The target is the ChsH2 C-terminal OB-fold domain-containing protein from Acetobacteraceae.

Target sequence: MDLRDPTLYAPSGVDDGAVLLALRDPATGALAFPRTPYGIGGSGTPAEAAEPVELSGRGEVLICVTVHQPLLPGMKVPLLVARLRLEEDIVLDGVLEGTEEPAPGTRVQAVLVPEEREGGPLLACRFRVAS

Starting minibinder sequence: MTKKQKELLKFLIEGVEKDDKIMLEKLKKNDKGNKEKLEFFREVVARIRFWIEKGLNVEQVLAM

Predicted structure:
């Protein structure tokens, strides 16, 4: 089963876990996700000098909302959209599994789940509540 | 803007109006958490709008 977006994530090799594909500025240690051709701001480090890294996909919920109407065509609702702080201290917005909005501080981990598409299922990234 | 970009903006605006109304009704209960959630929702919408207007790949706006 192919990945929906192999530029954003990959299998971690452990169960259904995912890693997130980021760039690291070797001069400052700053991280960027998604990977960008423009480099990582603040240091002047060019994009070609940026270091590819994989983020663990583990973190905690900062805030979560439920989207009840599709914001983009093909978006299946209701959808839990959350802002997450990963253990690498990067902040991103992602989609949670489930239907109930978790409280701030709830632990999550990135997983690959089948998503039905025309032409067969693809593996998409979601964040699963962990203890 | 292209025809596709205009269609995406129209789709976004229509979806936002309904969800924004739901969250505003929750805010009438003077719940601090609901205000923060409304602000977050509006930030997500603003980013989607920005990506549409710039012709970016909107399928990557959330890590999914």
């Amino acid at each position: 089963m192919d990945l929906r977006d192999p530029t954003l994530y990959a299998p971690s090799g452990v169960d259904d876990g995912a890693v997130l594909l980021a760039l690291r500025d070797p001069a400052t240690g700053a991280l960027a996700f998604p990977r960008t051709p423009y480099g990582i701001g603040g240091s002047g480090t060019p994009a070609e000098a940026a270091e590819p890294v994989e983020l663990s996909g583990r973190g905690e919920v900062l805030i979560c909302v439920t989207v009840h109407q599709p914001l983009l065509p093909g978006m299946k609702v209701p959808l839990l959209v959350a802002r997450l702080r990963l253990e690498e201290d990067i902040v991103l917005d992602g989609v949670l599994e489930g239907t109930e909005e978790p409280a701030p501080g709830t632990r999550v981990q990135a997983v690959l789940v089948p998503e039905e598409r025309e032409g067969g299922p693809l593996l998409a990234c979601r964040f699963r509540v962990a203890s | 803007m292209t025809k596709k970009q205009k269609e995406l903006l129209k789709f976004l605006i229509e979806g936002v109006e309904k969800d924004d109304k739901i969250m505003l009704e929750k805010l009438k209960k003077n719940d601090k958490g609901n205000k923060e959630k409304l602000e977050f929702f509006r930030e997500v919408v603003a980013r989607i709008r920005f990506w549409i207007e710039k012709g970016l790949n909107v399928e990557q706006v959330l890590a999914m």

All structures and binding effects here are computed predictions, and experiments might show something different.

The first mutant has two swaps in the binder's second helix: arginine in place of Lys37 and histidine in place of Glu43. Lys37 lies against the target's Ile63 and Val65 and forms a salt bridge with its Glu101, while Glu43 pairs with target Arg83. Carrying both swaps, the binder is predicted to be about unchanged in binding. Arg37 makes the same contacts as lysine, and His43 trades the salt bridge for hydrogen bonds to target Arg83 and Asp93, which may be a roughly even exchange. The starting sequence remains the working design, the one on which further swaps are made.

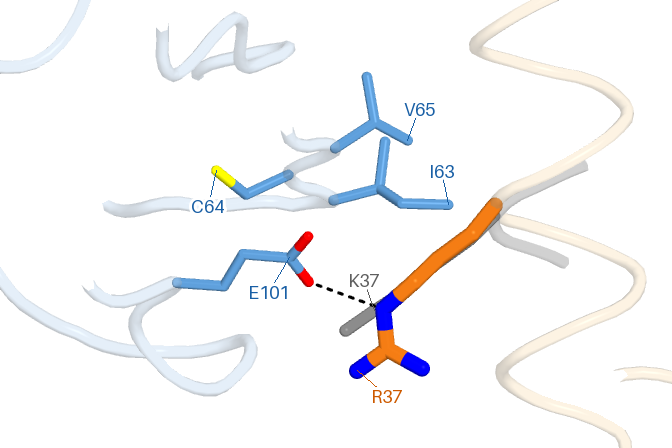
Arginine in place of binder Lys37, with the old side chain gray, the new one orange, and target Ile63, Val65 and Glu101 blue. Each close-up shows one of several predicted models, with close polar atoms joined by dashes; only those that persist from model to model count as bonds in the text.

Proline goes in place of Leu12, a residue of the binder's first helix that rests on target Leu71. With this swap, the binder is expected to bind about as tightly. Pro12 only grazes Leu71, but binder Val45 now meets that residue and may compensate. Proline usually strains a helix, yet no net penalty is apparent here. The working design keeps leucine.

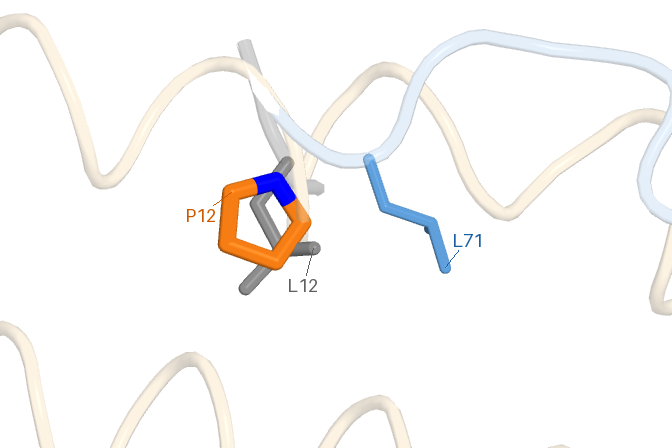
Proline in place of binder Leu12, beside target Leu71.

The next mutant has tyrosine in place of Glu59, which sits in the binder's third helix and forms a salt bridge with target Arg4. When you put tyrosine here, predicted affinity for the target rises. Tyr59 lies against the target's Arg4 and Leu72 and hydrogen-bonds to the backbone of its Pro73, and neighboring binder Gln60 gains contact with target Pro34. A broad ring spanning two target loops probably offers more than a salt bridge that must compete with water. Tyr59 enters the working design.

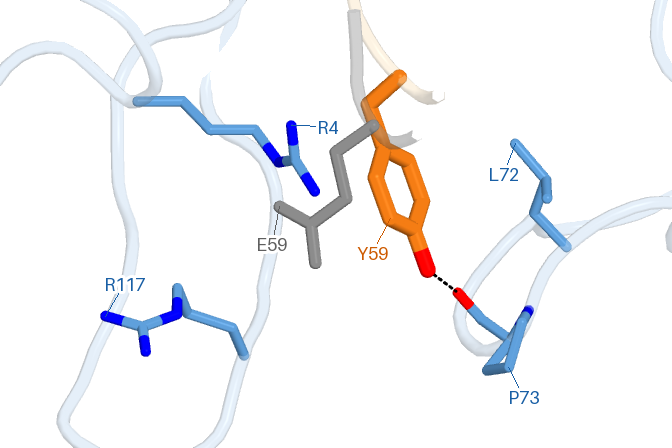
Tyrosine in place of binder Glu59, with target Arg4, Leu72, Pro73 and Arg117.

Histidine is tried in place of binder Gln60, which hydrogen-bonds to the target's Asp5 and Thr7 and touches its Leu8 and Pro34. The prediction places this mutant about level with the working design. His60 loses the bond to Thr7 but keeps the other contacts, which suggests that a polar side chain of similar reach can do the same job. Glutamine stays.

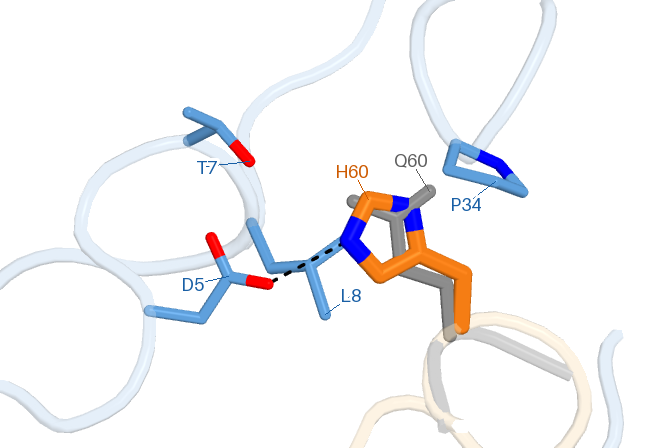
Histidine in place of binder Gln60, with target Asp5, Thr7, Leu8 and Pro34.

Another mutant has valine in place of binder Tyr59, whose partners are target Arg4, Leu72 and the Pro73 backbone. Carrying valine, the binder is predicted to be impaired in binding relative to the working design. Val59 finds no lasting contact with the target, and binder Gln60 loses its hold on target Asp5 and Pro34. The short, branched side chain seems unable to cross the gap that the ring fills, and tyrosine is retained.

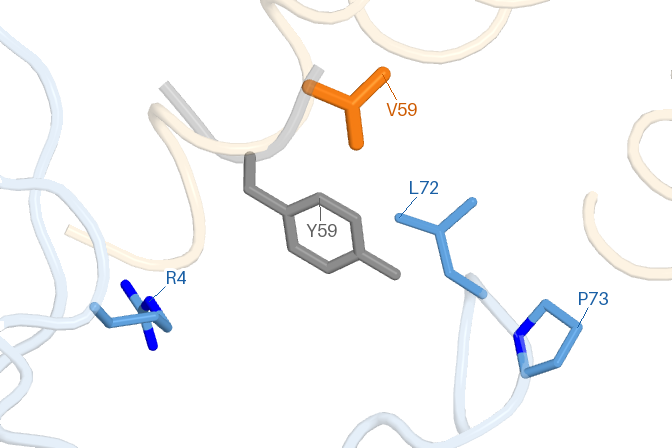
Valine in place of binder Tyr59, with target Arg4, Leu72 and Pro73.

Leucine goes in place of binder Gln60, the hydrogen-bonding partner of target Asp5 and Thr7. With leucine, the binder is expected to bind less tightly. Leu60 merely brushes Asp5 and does not take over the packing against target Leu8 and Pro34. Farther away, binder Phe41 loses contact with target Val67 and Leu71. Leucine is close to glutamine in size, so the likely problem is that its side chain offers no hydrogen bonds to this polar stretch of loop. The working design keeps Gln60.

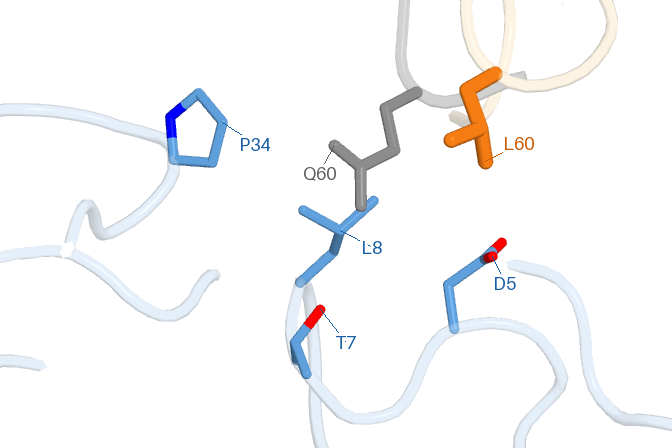
Leucine in place of binder Gln60, with target Asp5, Thr7, Leu8 and Pro34.

At the binder's C-terminus, isoleucine is tried in place of Met64, which touches target Met75 and Val95 and makes a backbone hydrogen bond to target Tyr9. When you put isoleucine here, predicted affinity holds. Ile64 keeps the Tyr9 and Val95 contacts, leaves Met75, and adds packing and a backbone hydrogen bond with target Arg4. Gain and loss may cancel, and the swap is not carried forward.

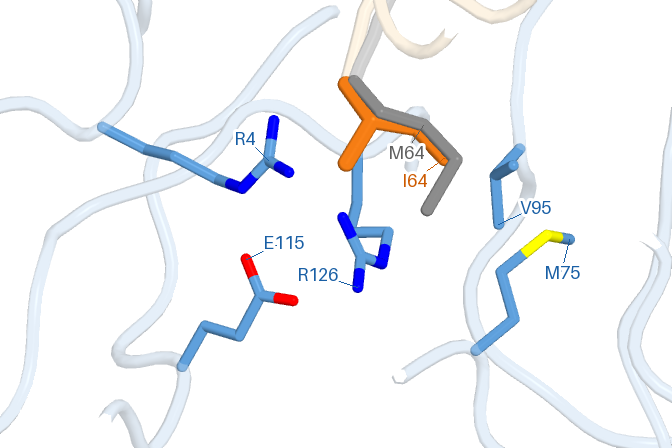
Isoleucine in place of binder Met64, with target Arg4, Met75 and Val95.

The next swap is threonine in place of Asn57, a binder loop residue in only glancing contact with target Asp5. Modelling against the target places it about level with the working design. Thr57 has no consistent partner on the target, so the position probably contributes little directly with either side chain. Asparagine remains.

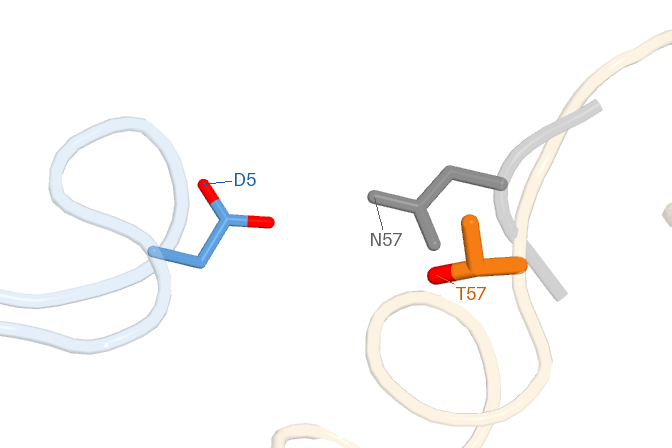
Threonine in place of binder Asn57, near target Asp5.

A double mutant has methionine in place of binder Val58 and leucine in place of binder Tyr59. Both old residues rest on target Leu72, and the tyrosine also engages target Arg4 and the Pro73 backbone. Carrying the pair, the binder is impaired in predicted binding. Met58 still meets Leu72, but Leu59 lies against target Arg4 and Asp5, without the Leu72 and Pro73 contacts. Binder Gln60 also loses its hydrogen bonds to target Asp5 and Thr7. Removal of the ring is a plausible cause, in line with the Val59 mutant, although the effects of the two swaps cannot be separated. Neither is kept.

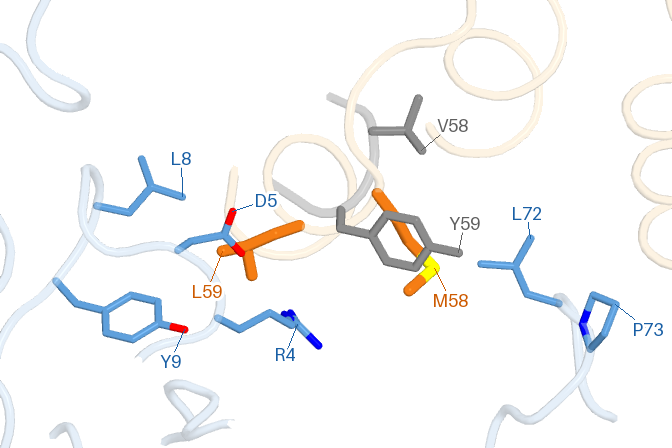
Leucine in place of binder Tyr59 and methionine in place of binder Val58, with target Arg4, Asp5, Leu72 and Pro73.

Valine goes in place of binder Leu12, which leans on target Leu71. With valine, the binder is expected to bind about as tightly as before. Val12 only skims target Leu71 and Leu72. Like the proline mutant, it suggests that close packing from this position is dispensable. The working design is unchanged.

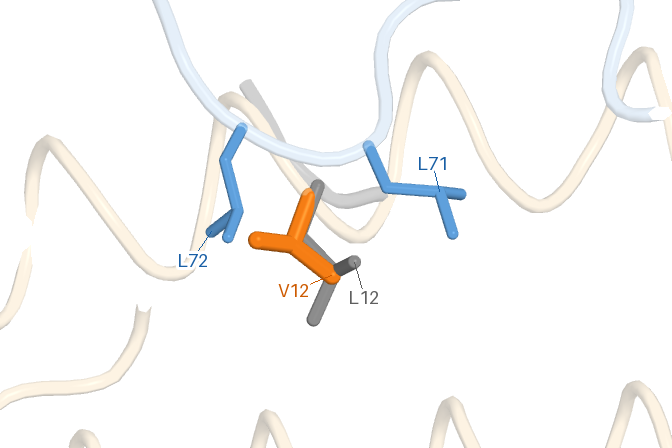
Valine in place of binder Leu12, with target Leu71 and Leu72.

One turn along the same helix, alanine goes in place of binder Val16, which scarcely reaches target Leu71. When you put alanine into the binder, computed affinity rises. Ala16 is just as marginal a partner for Leu71, while binder Asp19 gains packing against target Gln69 and binder Ile22 loses it against target His68. These contacts do not clearly explain the gain. Alanine favors a helix more than valine does, so it may help the first helix hold its shape. Ala16 joins Tyr59 in the working design.

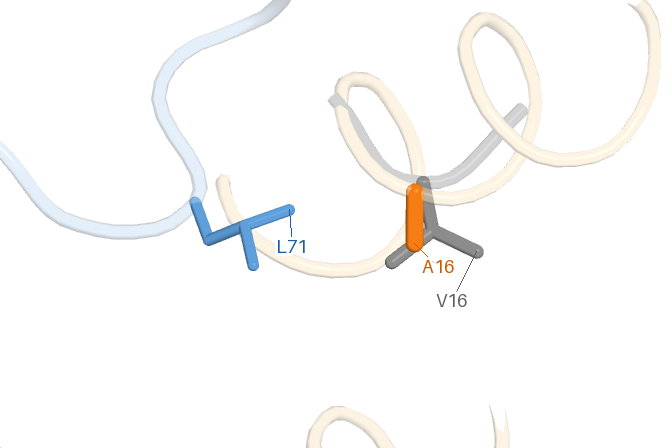
Alanine in place of binder Val16, near target Leu71.

The next mutant combines glycine in place of binder Asn30 with proline in place of binder Val58. Asn30 lies in a loop without regular target contact, and Val58 touches target Leu72. The prediction places this pair above the working design. Gly30 stays clear of the target and Pro58 keeps the Leu72 contact, so no new interaction accounts for the result. Glycine can ease a tight turn, and proline often suits the start of a helix, where residue 58 sits. Either effect could help, but neither swap is tested alone. Both are carried forward.

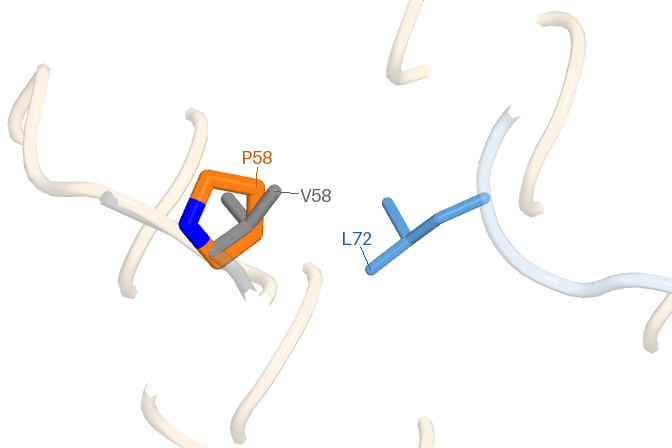
Proline in place of binder Val58, beside target Leu72.

Phenylalanine is tried in place of binder Leu12, the neighbor of target Leu71. Carrying phenylalanine, the binder is essentially unchanged in predicted binding. Phe12 sits against Leu71, but binder Phe41 and Ile48 both lose contact with that residue. The larger ring may simply redistribute the packing around a target side chain that is already well covered. Leucine stays.

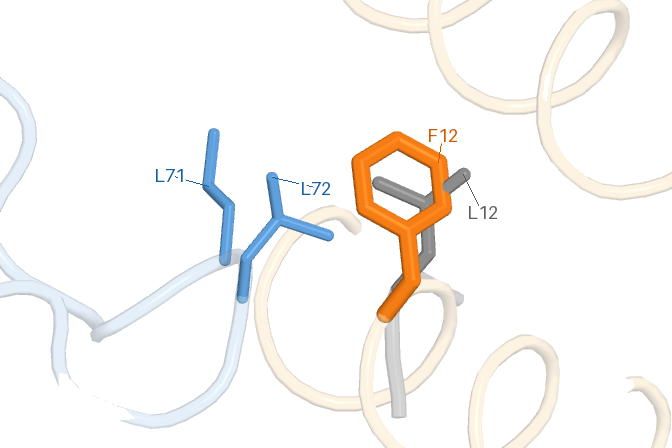
Phenylalanine in place of binder Leu12, with target Leu71 and Leu72.

Glutamine goes in place of binder Met64, which now makes backbone hydrogen bonds to the target's Arg4 and Tyr9 and touches its Met75 and Val95. With glutamine, the binder is expected to bind about as tightly. Gln64 keeps the Tyr9 and Val95 contacts, gives up those with Arg4 and Met75, and hydrogen-bonds to target Arg126. The chain end apparently accepts a polar side chain as readily as a nonpolar one. The swap is not adopted.

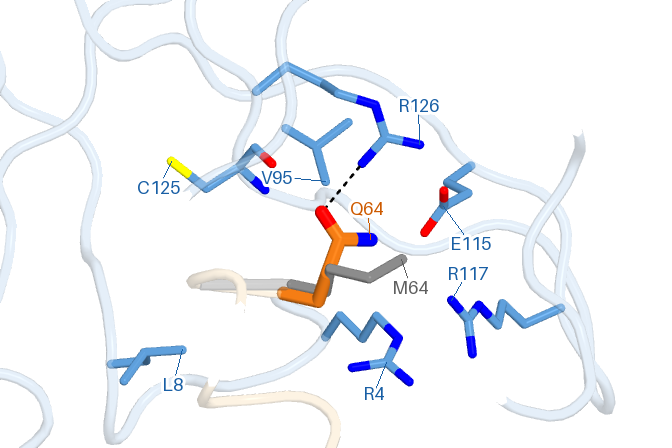
Glutamine in place of binder Met64, with target Arg4, Val95 and Arg126.

In the binder's second helix, leucine goes in place of Glu36, which lightly brushes target Ile63. When you put leucine here, modelled affinity holds. Leu36 also makes only slight contact with Ile63, so the position is probably too peripheral for a hydrophobic side chain to bury much surface. Glutamate remains.

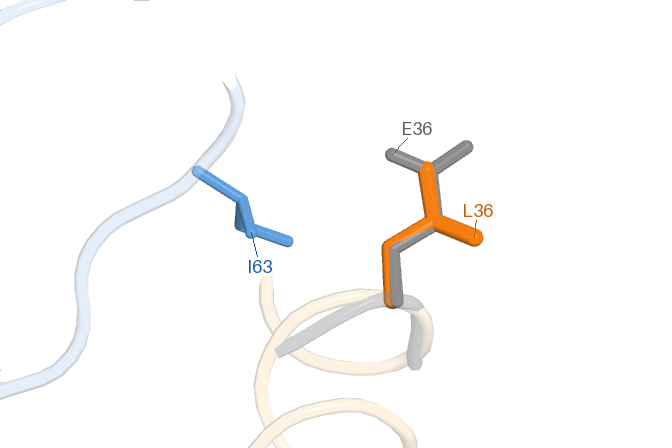
Leucine in place of binder Glu36, near target Ile63.

Another mutant has valine in place of Ala63, which lies in the binder's tail against target Phe33. Modelling places it roughly level with the working design. Val63 touches the target's Tyr9, Phe33, Leu92, Cys125 and Phe127, and its backbone hydrogen-bonds to the backbone of target Asp93 and Val95. Meanwhile, binder Trp51 parts from target Pro34 and Thr36, and binder Leu56 from target Pro37. Seating the tail more deeply may cost as much elsewhere as it gains locally. Alanine is retained.

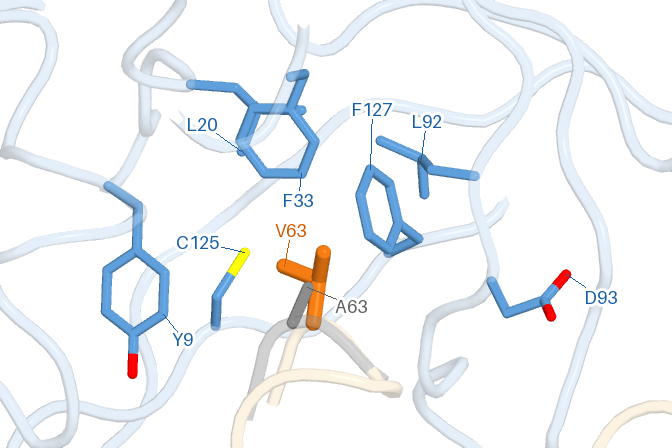
Valine in place of binder Ala63, with target Tyr9, Phe33, Leu92, Asp93, Cys125 and Phe127.

Leucine is tried in place of binder Met64, whose side chain meets target Met75 and Val95. Carrying leucine, the binder is predicted to bind much as the working design does. Leu64 loses the Met75 contact but preserves the packing on Val95 and the backbone bonds to target Arg4 and Tyr9, which suggests that reaching Met75 matters little. Methionine stays.

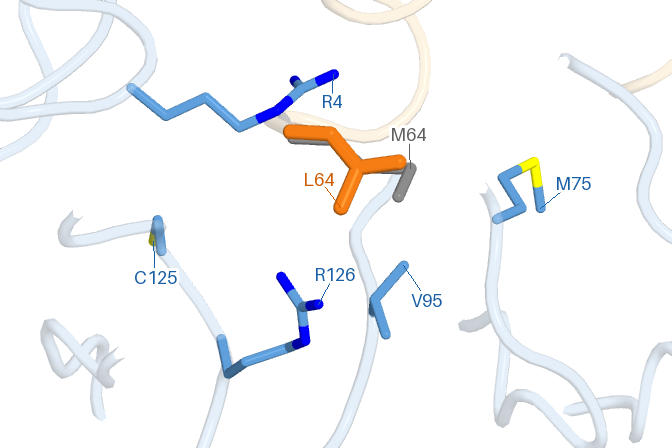
Leucine in place of binder Met64, with target Arg4, Met75 and Val95.

Phenylalanine goes in place of binder Tyr59, which lies against target Arg4 and Leu72 and hydrogen-bonds to the backbone of target Pro73. With phenylalanine, the binder is expected to bind about as tightly. Lacking the hydroxyl, Phe59 loses the hydrogen bond but keeps both packing contacts. Set beside the weaker predictions for glutamate and valine, this points to the aromatic ring as the useful part of tyrosine. The working design keeps Tyr59.

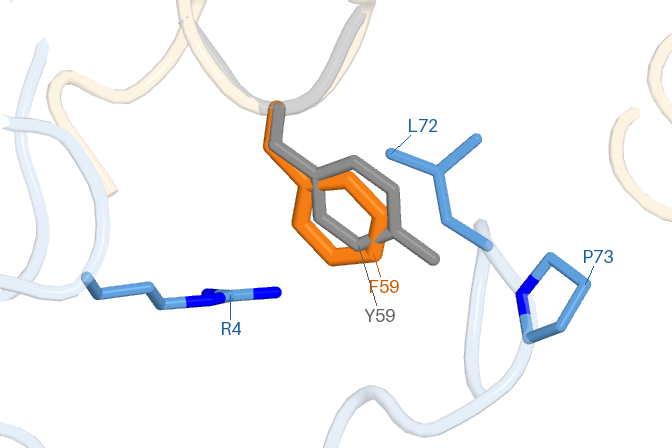
Phenylalanine in place of binder Tyr59, with target Arg4, Leu72 and Pro73.

Isoleucine in place of binder Met64 is tried again, now alongside Ala16, Gly30 and Pro58. The methionine touches target Met75 and Val95 and bonds through its backbone to target Arg4 and Tyr9. When you put isoleucine into this background, predicted affinity again holds. Ile64 retains all of these contacts except Met75. Every residue tried here keeps the Tyr9 bond and the Val95 contact, which may be why they are interchangeable. The swap is not kept.

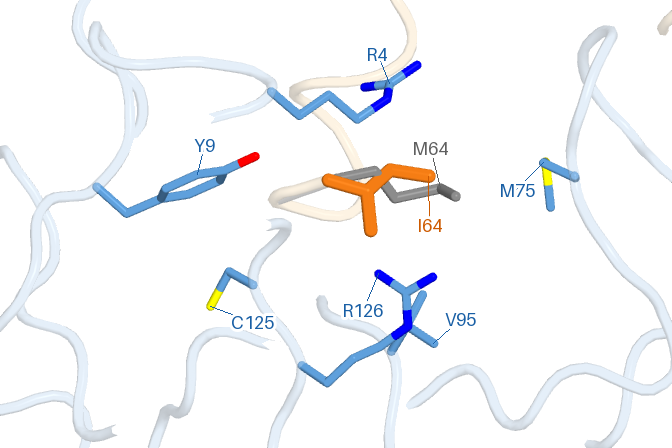
Isoleucine in place of binder Met64, with target Arg4, Tyr9, Met75 and Val95.

The best design in the series has alanine in place of Val16, glycine in place of Asn30, proline in place of Val58 and tyrosine in place of Glu59. It ranks far above the start in predicted binding, and its interface is modelled with confidence.

Final sequence: MTKKQKELLKFLIEGAEKDDKIMLEKLKKGDKGNKEKLEFFREVVARIRFWIEKGLNPYQVLAM

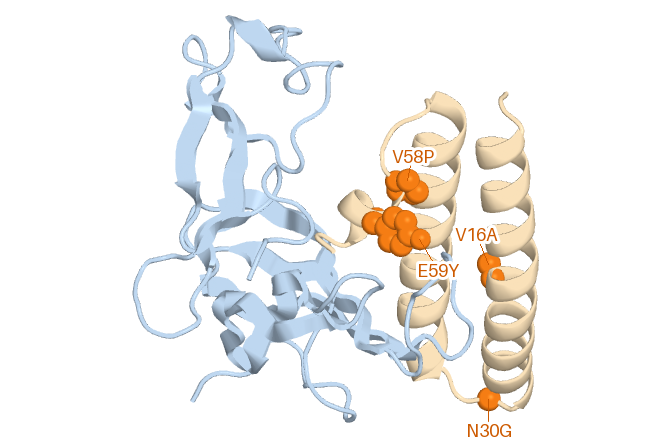
The whole final complex, with the target pale blue, the binder pale orange, and the side chains that differ from the start shown as orange spheres.

Against this target, the predictions favor a binder that covers nonpolar loop and strand surfaces and supplies polar partners around them. Binder Phe11 lies along the target loop from Pro70 to Pro73, with binder Phe41 and Ile48 also meeting target Leu71. Binder Phe40 and Leu62 between them cover the strands bearing target Ile63, Val65, Val81 and Val95. Binder Asp19 hydrogen-bonds to the backbone of target His68 and Gln69, and binder Lys37, Glu43 and Arg47 pair with target Glu101, Arg83 and Asp93, respectively. Most of these positions are never varied, so their importance is inferred from the modelled structure alone.

The clearest predicted preferences lie in the binder's third helix. Position 59 favors an aromatic ring, tyrosine or phenylalanine, that reaches target Arg4 and Leu72. Position 60 favors a polar residue, glutamine or histidine, that hydrogen-bonds to target Asp5. Alanine at binder position 16 and the combination of Gly30 and Pro58 are also favored, perhaps because they suit the binder's own fold, whereas binder positions 12, 36, 57, 63 and 64 accept the swaps tried without clear gain. The choices to avoid, by these predictions, are glutamate or valine at 59, leucine at 60, and methionine at 58 together with leucine at 59.